# Tuning a nanobody against a GST N-terminal domain

An arginine stands out on one helix of this target, a long, charged side chain just ahead of a run of leucines and alanines. The target is a GST N-terminal domain-containing protein from Pancrustacea, and the binder is a 121-residue nanobody.

Target sequence: MPIDLYQLTGSPPCRAVLLTAAALEVDLNLKKVDLATGEHLKPEFIKMNPQHTIPTLDDGGFYLYESRAIMTYLANQYGKKDSLYPKDPKKRALVDQRLFFDLGTLYKSYSDYYVNYP

Starting nanobody: DVQLQESGGGSVQAGGSLTLSCTASGLDLRLYLMGWYRQAPGKERELIATILGRHLKSYKDSVQGRFIITRDNTGDNTKSTVTLQMNRLKPEDTAVYYCNTEDLLTGEETWGQGTRVTVSS

Folding the sequences together gives this model.
Amino acid sequence: MPIDLYQLTGSPPCRAVLLTAAALEVDLNLKKVDLATGEHLKPEFIKMNPQHTIPTLDDGGFYLYESRAIMTYLANQYGKKDSLYPKDPKKRALVDQRLFFDLGTLYKSYSDYYVNYP
Amino acid sequence: DVQLQESGGGSVQAGGSLTLSCTASGLDLRLYLMGWYRQAPGKERELIATILGRHLKSYKDSVQGRFIITRDNTGDNTKSTVTLQMNRLKPEDTAVYYCNTEDLLTGEETWGQGTRVTVSS
Repeated sequence: MPIDLYQLTGSPPCRAVLLTAAALEVDLNLKKVDLATGEHLKPEFIKMNPQHTIPTLDDGGFYLYESRAIMTYLANQYGKKDSLYPKDPKKRALVDQRLFFDLGTLYKSYSDYYVNYP
Repeated sequence: DVQLQESGGGSVQAGGSLTLSCTASGLDLRLYLMGWYRQAPGKERELIATILGRHLKSYKDSVQGRFIITRDNTGDNTKSTVTLQMNRLKPEDTAVYYCNTEDLLTGEETWGQGTRVTVSS
């Protein structure tokens, strides 16, 4: 089954996942979500992601949201080399440190919203 | 700085095909988003197709199945050529088509000059 990513290219968290997938050379079936018309609020979307946020991954019925979780999942599950997300615990910890730092920076800016609160 | 060179376009009868080409030149184009927009008279410019890397493609619903976007990079990734194959053209596809590149890390965009496509009934 294809790996579906529900997304918008103008969304910074979605862009992070897209860049990760391109760097890993992982094929994704990109599904555009129209936030203006409420596609993220429909029952079929909420079944995949009760938070009704993008990006949302559907990997053969395995549903996952949160861009950083999707990025590390793709690296772990489909990465052919661990250069992006190393297996070595110390190197991996430095990658995780970077991922969590960027989340904190995002909150401080107050600029991240992807219509999670209808 | 990214430099763009567009080619293709012209006039065709409904049902016909045209191919648009856009070559971007830069230092490292591997992870630039490239795509095509179009603007019909009296309408807003609309995104119709994008490609990231060689495989991550997205299409506007109205062109899905008729238009095919592809991308070829030189081995050193200093040039990237994106091709839009437009099949089963309809009069509604008449527009000026613009190539676009975006550095997804900075948001910086580069636009082509536009290529006119006319589809006659």

All structures and outcomes here are computed, and none has been confirmed by experiment. Numbering is sequential along each chain, with no antibody scheme applied. Each trial makes one substitution in the nanobody and is compared with the working design, meaning the best so far.

## Trial 1: L56D

L56D puts an acid in CDR2. The starting nanobody has no reliable placement on the target, so L56 has no assignable contacts. The predicted effect on binding is negative. The variant also lacks a clear pose, leaving no structural explanation, and L56 stays.

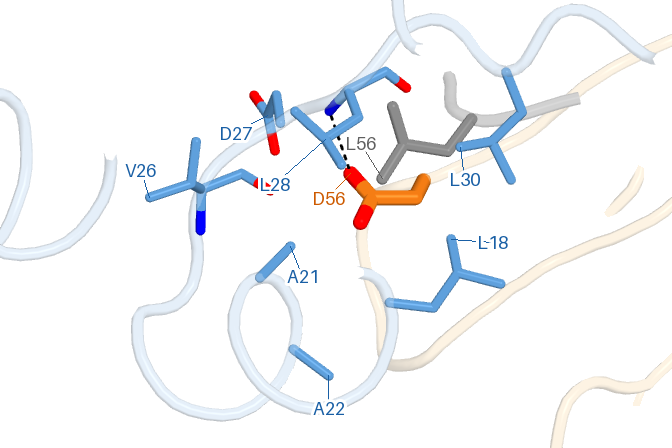
L56D near target L18, A21, A22, L28 and L30, with the old side chain gray, the new one orange and target residues blue. These views use one predicted model apiece and draw its polar contacts as dashes; only those that persist from model to model count as bonds in the text.

## Trial 2: G107S

G107S adds a small hydroxyl side chain in CDR3, where the glycine has no known partner. The variant is predicted to be affinity-enhancing and becomes the working design. A defined pose appears, with S107 hydrogen bonding to target R15. That bond probably helps anchor the loop, and serine may also make it less flexible.

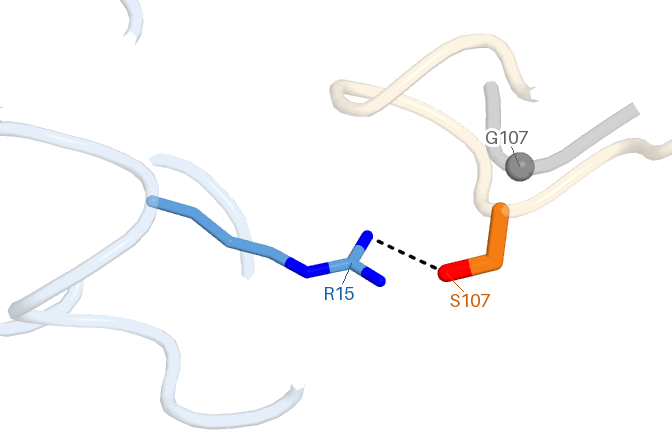
G107S beside target R15.

## Trial 3: E102I

E102I replaces a CDR3 glutamate that forms a salt bridge with target R15. It yields a looser binder in the prediction and is dropped. The pose becomes uncertain, plausibly because isoleucine offers neither charge nor hydrogen bonding to the arginine.

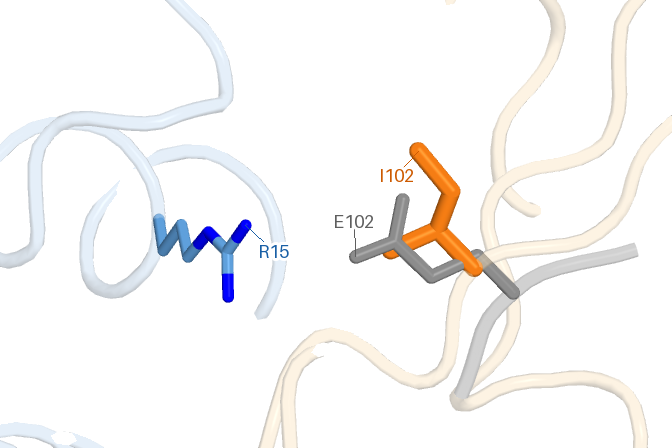
E102I beside target R15.

## Trial 4: H55R

H55R changes a CDR2 histidine that rests against target D27. The modelled effect on binding is roughly neutral, so H55 stays. R55 forms a salt bridge with D27 and also touches target E25, while binder L56 loses its contact with D27. The gain and loss may cancel, and surface salt bridges often add little because water competes for both charges.

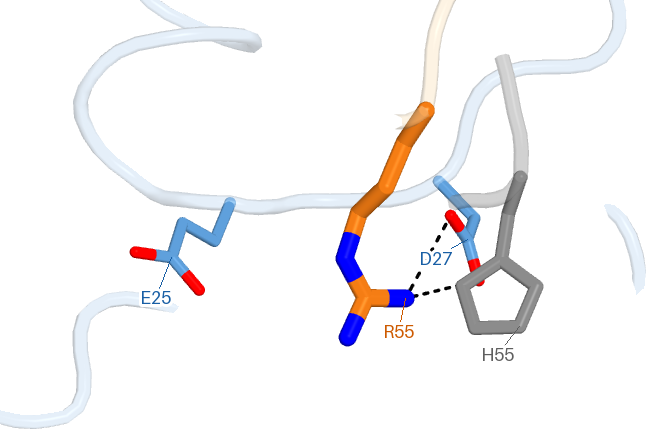
H55R with target E25 and D27.

## Trial 5: S107T

S107T adds a methyl group to the CDR3 residue that hydrogen bonds with target R15. This is predicted to reduce affinity, and serine is kept. The variant has no dependable pose. Since threonine still has a hydroxyl, its branch may crowd the site or disfavor the loop shape needed for the bond.

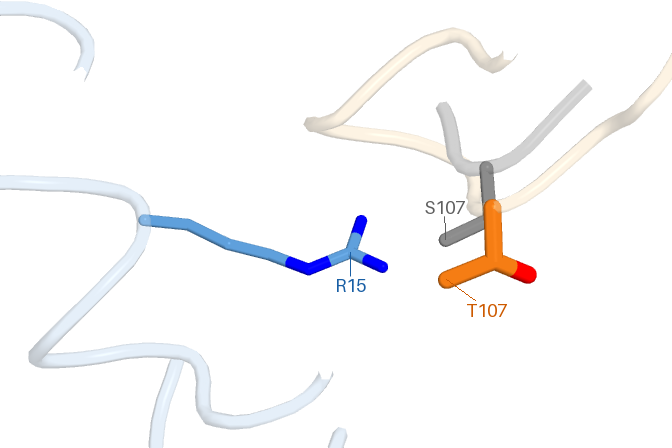
S107T beside target R15.

## Trial 6: E102D

E102D shortens the CDR3 acid paired with target R15 by one carbon. The expected result is a looser binder, so E102 remains. The model can no longer place the nanobody with confidence. Together with E102I, this suggests that the position needs glutamate's reach as well as its polar end.

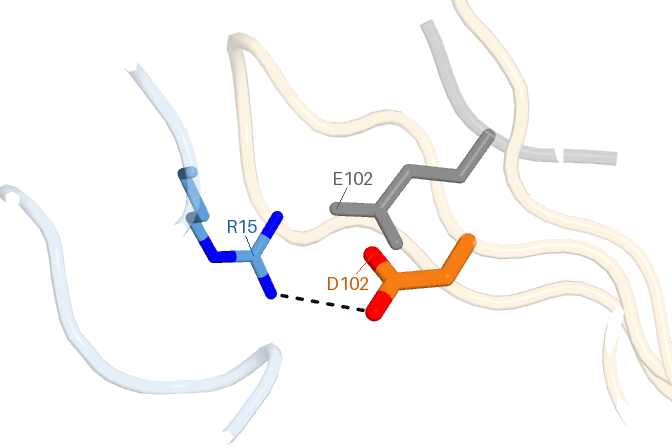
E102D beside target R15.

## Trial 7: L104Y

L104Y alters a CDR3 leucine that lies against target L19 and makes a backbone hydrogen bond with target R15. The predicted effect is strongly negative, and the substitution is discarded. No clear pose survives. Tyrosine's rigid, polar-tipped ring probably fits poorly where leucine meets the helix.

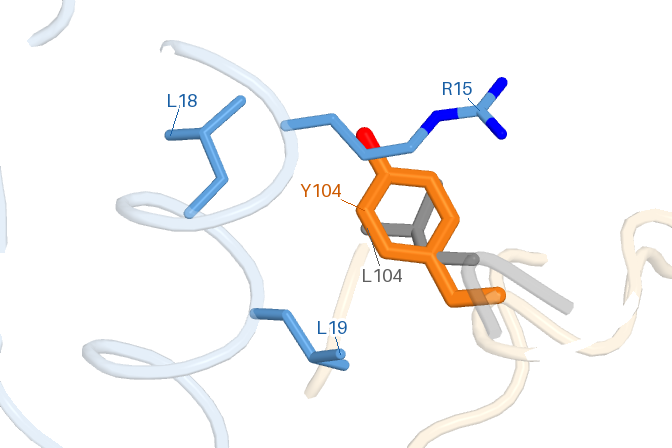
L104Y with target R15, L18 and L19.

## Trial 8: L104R

L104R puts a positive charge at that same contact with target R15 and L19. The computed affinity falls sharply, so L104 stays. Again the placement is unresolved. Repulsion from R15 may contribute, but both replacements are longer and more polar than leucine, which points to a need for a compact hydrophobe.

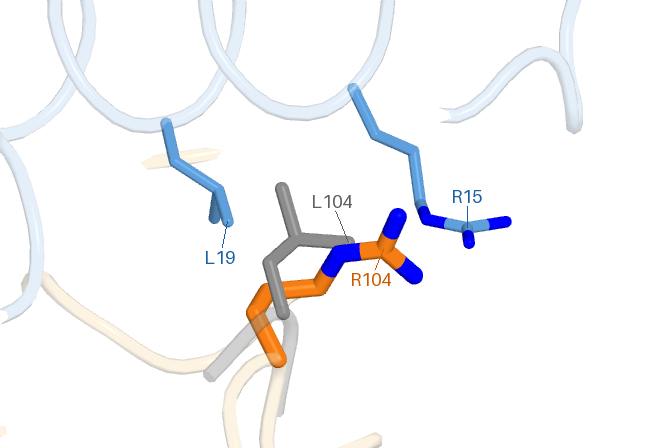
L104R with target R15 and L19.

## Trial 9: L52D

L52D changes a CDR2 leucine that sits on target L18 and A22. It yields a much looser binder in the model and is set aside. The variant finds no convincing pose, probably because a carboxylate would have to shed water against a nonpolar surface with no charge to compensate.

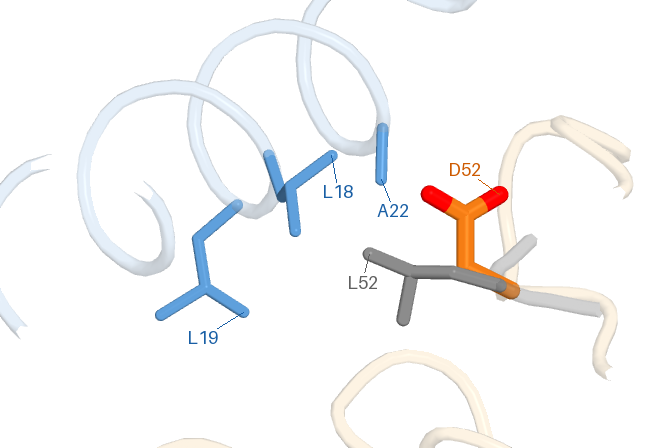
L52D laid onto the earlier design's pose, with target L18, L19 and A22.

## Trial 10: L31I

L31I swaps a CDR1 leucine touching target A22 for its isomer. The predicted effect on binding is positive, and the working design now carries G107S and L31I.

I31 itself only grazes target L19. Elsewhere, binder H55 gains contact with target E25 and V26 and a backbone-to-backbone hydrogen bond with target L28, while binder L56 leaves D27. The benefit therefore seems indirect, with the new shape letting CDR2 settle against the target's strand.

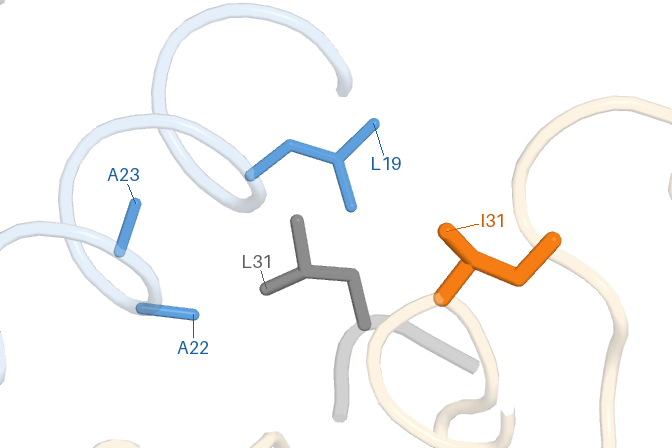
L31I with target L19, A22 and A23.

## Trial 11: K57F

K57F changes a CDR2 lysine whose main chain hydrogen bonds to the main chain of target L28 and L30, as in a β-sheet. The variant is predicted to lose a great deal of affinity and is not kept. F57 holds the bond to L30 but loses the one to L28. The ring may shift the backbone out of alignment, so side-chain choice can matter even at a main-chain contact.

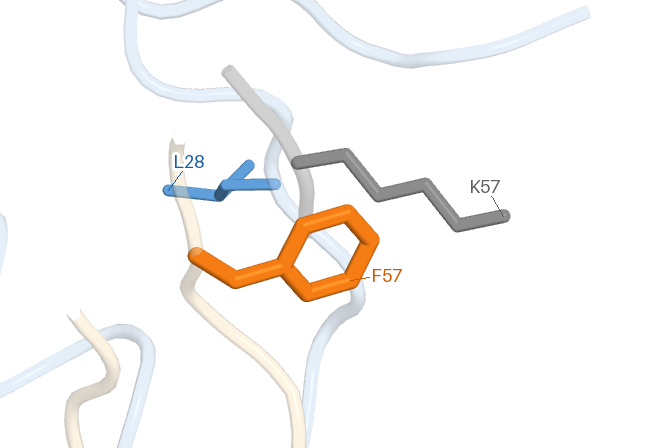
K57F beside target L28.

## Trial 12: H55R

H55R returns, now with I31 present. Here H55 lies along target E25, V26 and D27, hydrogen bonds to D27 and pairs its backbone with L28. The substitution yields a binder predicted to be about equivalent to the working design, which is unchanged. R55 preserves the packing and backbone bond, and makes a salt bridge with D27. Either residue appears able to cover this loop and partner the acid.

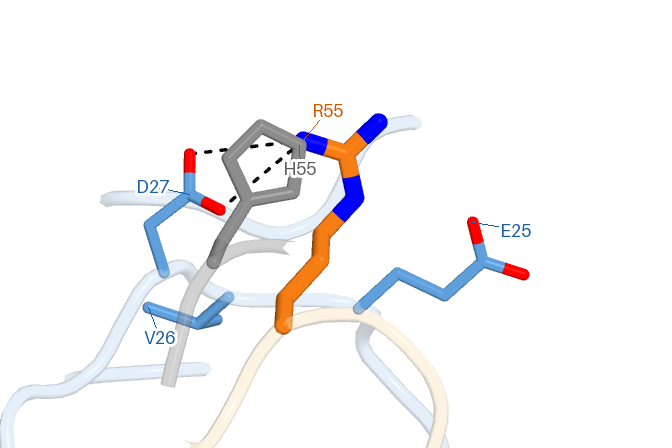
H55R with target E25, V26 and D27.

## Trial 13: L52G

L52G removes the CDR2 side chain that covers target L18 and A22. The modelled effect is strongly negative, and leucine stays. G52 makes no lasting contact, and although binder L104 gains packing against target R15, that apparently cannot make up for the lost hydrophobic cover.

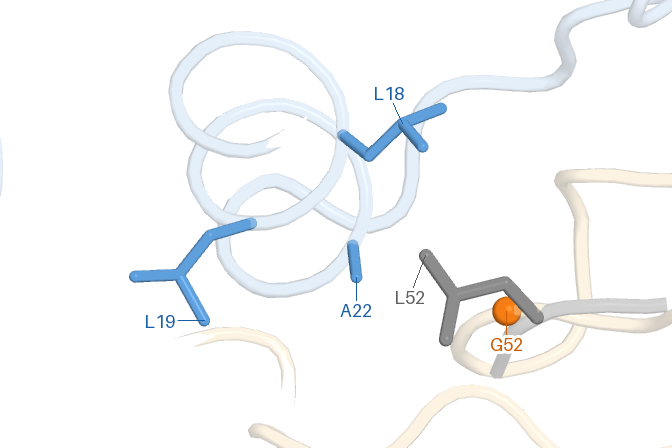
L52G with target L18, L19 and A22.

## Trial 14: L33Y

L33Y enlarges a CDR1 residue that only brushes target T9. The change is expected to reduce affinity and is not carried forward.

Y33 lies against T9 and hydrogen bonds to it, and binder S58 gains a hydrogen bond to the backbone of target L30. However, binder L52 loses target A22, and binder S107 loses its bond to target R15. The ring seems to buy local contacts by displacing more valuable ones.

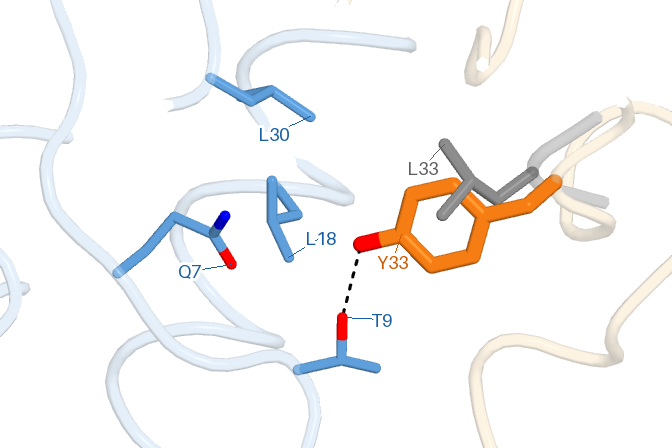
L33Y with target Q7, T9, L18 and L30.

## Trial 15: H55G

H55G strips away the CDR2 side chain that covers target E25, V26 and D27 and hydrogen bonds to D27. It yields a far looser binder in the prediction, so H55 is retained. G55 keeps only the backbone bond to target L28, while binder L33 gains contact with target T9. Main-chain pairing alone appears insufficient, and glycine may also loosen the loop.

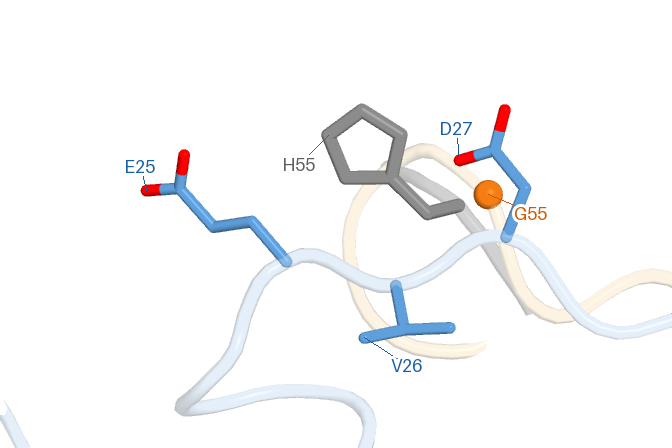
H55G with target E25, V26 and D27.

## Trial 16: L52I

L52I moves the branch point of the CDR2 side chain resting on target L18 and A22. The predicted effect is negative, though milder than with aspartate or glycine, and L52 stays. I52 keeps L18 but misses A22, and a new salt bridge between binder R54 and target E25 does not rescue it. Shape seems to matter along with hydrophobicity.

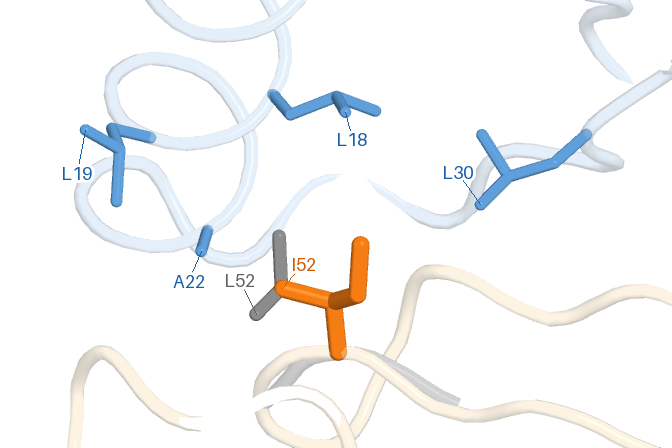
L52I with target L18, L19, A22 and L30.

## Trial 17: H55I

H55I puts a nonpolar residue where histidine covers target E25, V26 and D27 and bonds to D27 and L28. The variant is computed to be affinity-reducing and is dropped.

I55 still covers the loop but makes neither hydrogen bond. Binder L56 trades target L18 and L30 for D27, and binder K57 loses its backbone bond to L28. New contacts from binder L52 to target L19 and binder L104 to target R15 do not compensate. CDR2 seems to slip without a polar partner for D27.

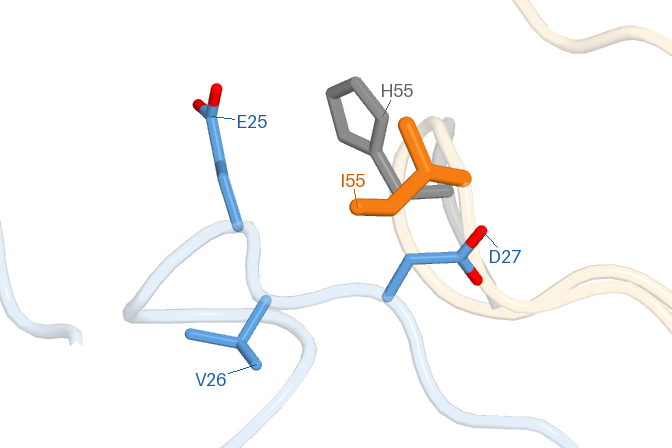
H55I with target E25, V26 and D27, with the old binder laid onto the new pose.

## Trial 18: L52W

L52W brings the largest side chain to the CDR2 contact with target L18 and A22. The model predicts a much looser binder, and leucine is kept. The pose is no longer well defined, probably because the indole is too bulky. All the replacements tried here are consistent with a nonpolar space of about leucine's size and shape.

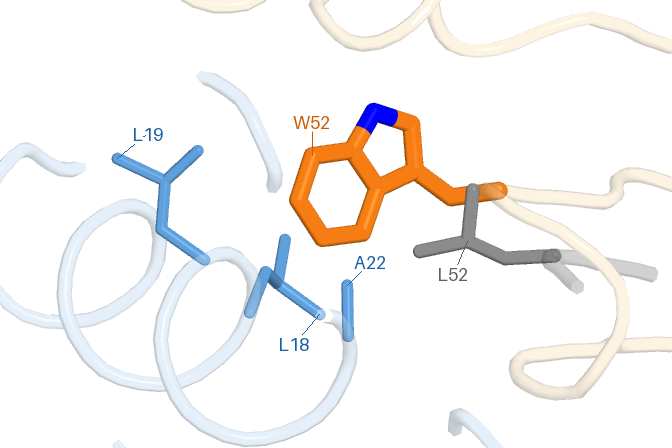
L52W with target L18, L19 and A22.

## Trial 19: S58G

S58G removes a CDR2 side chain that touches target L30. The predicted effect on binding is positive, and the substitution joins the working design. G58 has only marginal contact with L30, while binder L104 gains packing against target R15. Glycine may relieve crowding or backbone strain beside the paired strand, though the contacts do not settle the cause.

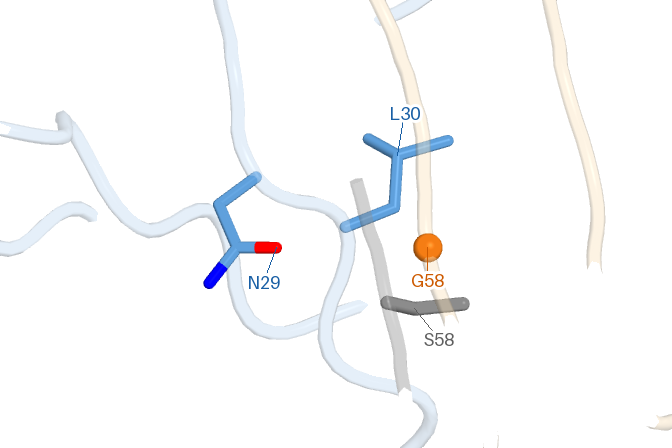
S58G with target N29 and L30.

## What this target wants from a binder

The best design overall combines L31I, S58G and G107S. It is predicted to bind far better than the starting nanobody, with moderate confidence in the modelled interface.

Final nanobody: DVQLQESGGGSVQAGGSLTLSCTASGLDLRIYLMGWYRQAPGKERELIATILGRHLKGYKDSVQGRFIITRDNTGDNTKSTVTLQMNRLKPEDTAVYYCNTEDLLTSEETWGQGTRVTVSS

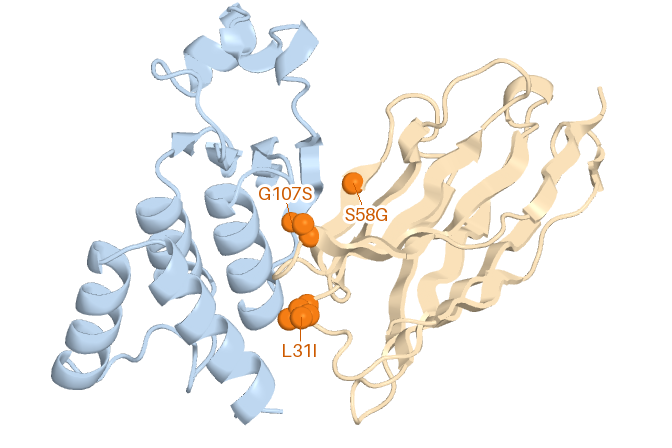
The whole final complex, with the target pale blue, the binder pale orange and side chains that differ from the start as orange spheres.

On the target's helix, the predictions favor leucines. Binder L52 covers L18 and A22, binder L104 spans T9, R15, L18 and L19, and binder L56 touches L18, A21, A22, L28 and L30. Isoleucine is preferred at binder position 31, where it ends up against target L19 and Y114.

Around target R15, they favor well-fitted polar contacts, supplied by binder S107 and the backbone bond at L104. Glutamate is preferred at binder position 102, although in the final model it hydrogen bonds to target T9 in place of its earlier salt bridge with R15.

Along the target's strand, they favor backbone pairing from binder H55 and K57 to L28 and L30, with glycine at position 58. Position 55 does best with histidine or arginine, which can cover target E25 to D27 and bond to D27. Binder R30 also hydrogen bonds to the backbone of target Y114 and Y117, and binder L105 touches target Y107, but neither position is tested.

The predictions argue against charge at binder positions 52, 56 and 104, aromatic bulk at 33, 52, 57 and 104, and glycine at 52 or 55. Even L52I, E102D and S107T lower the predicted affinity, so exact fit appears to count for more than chemical similarity.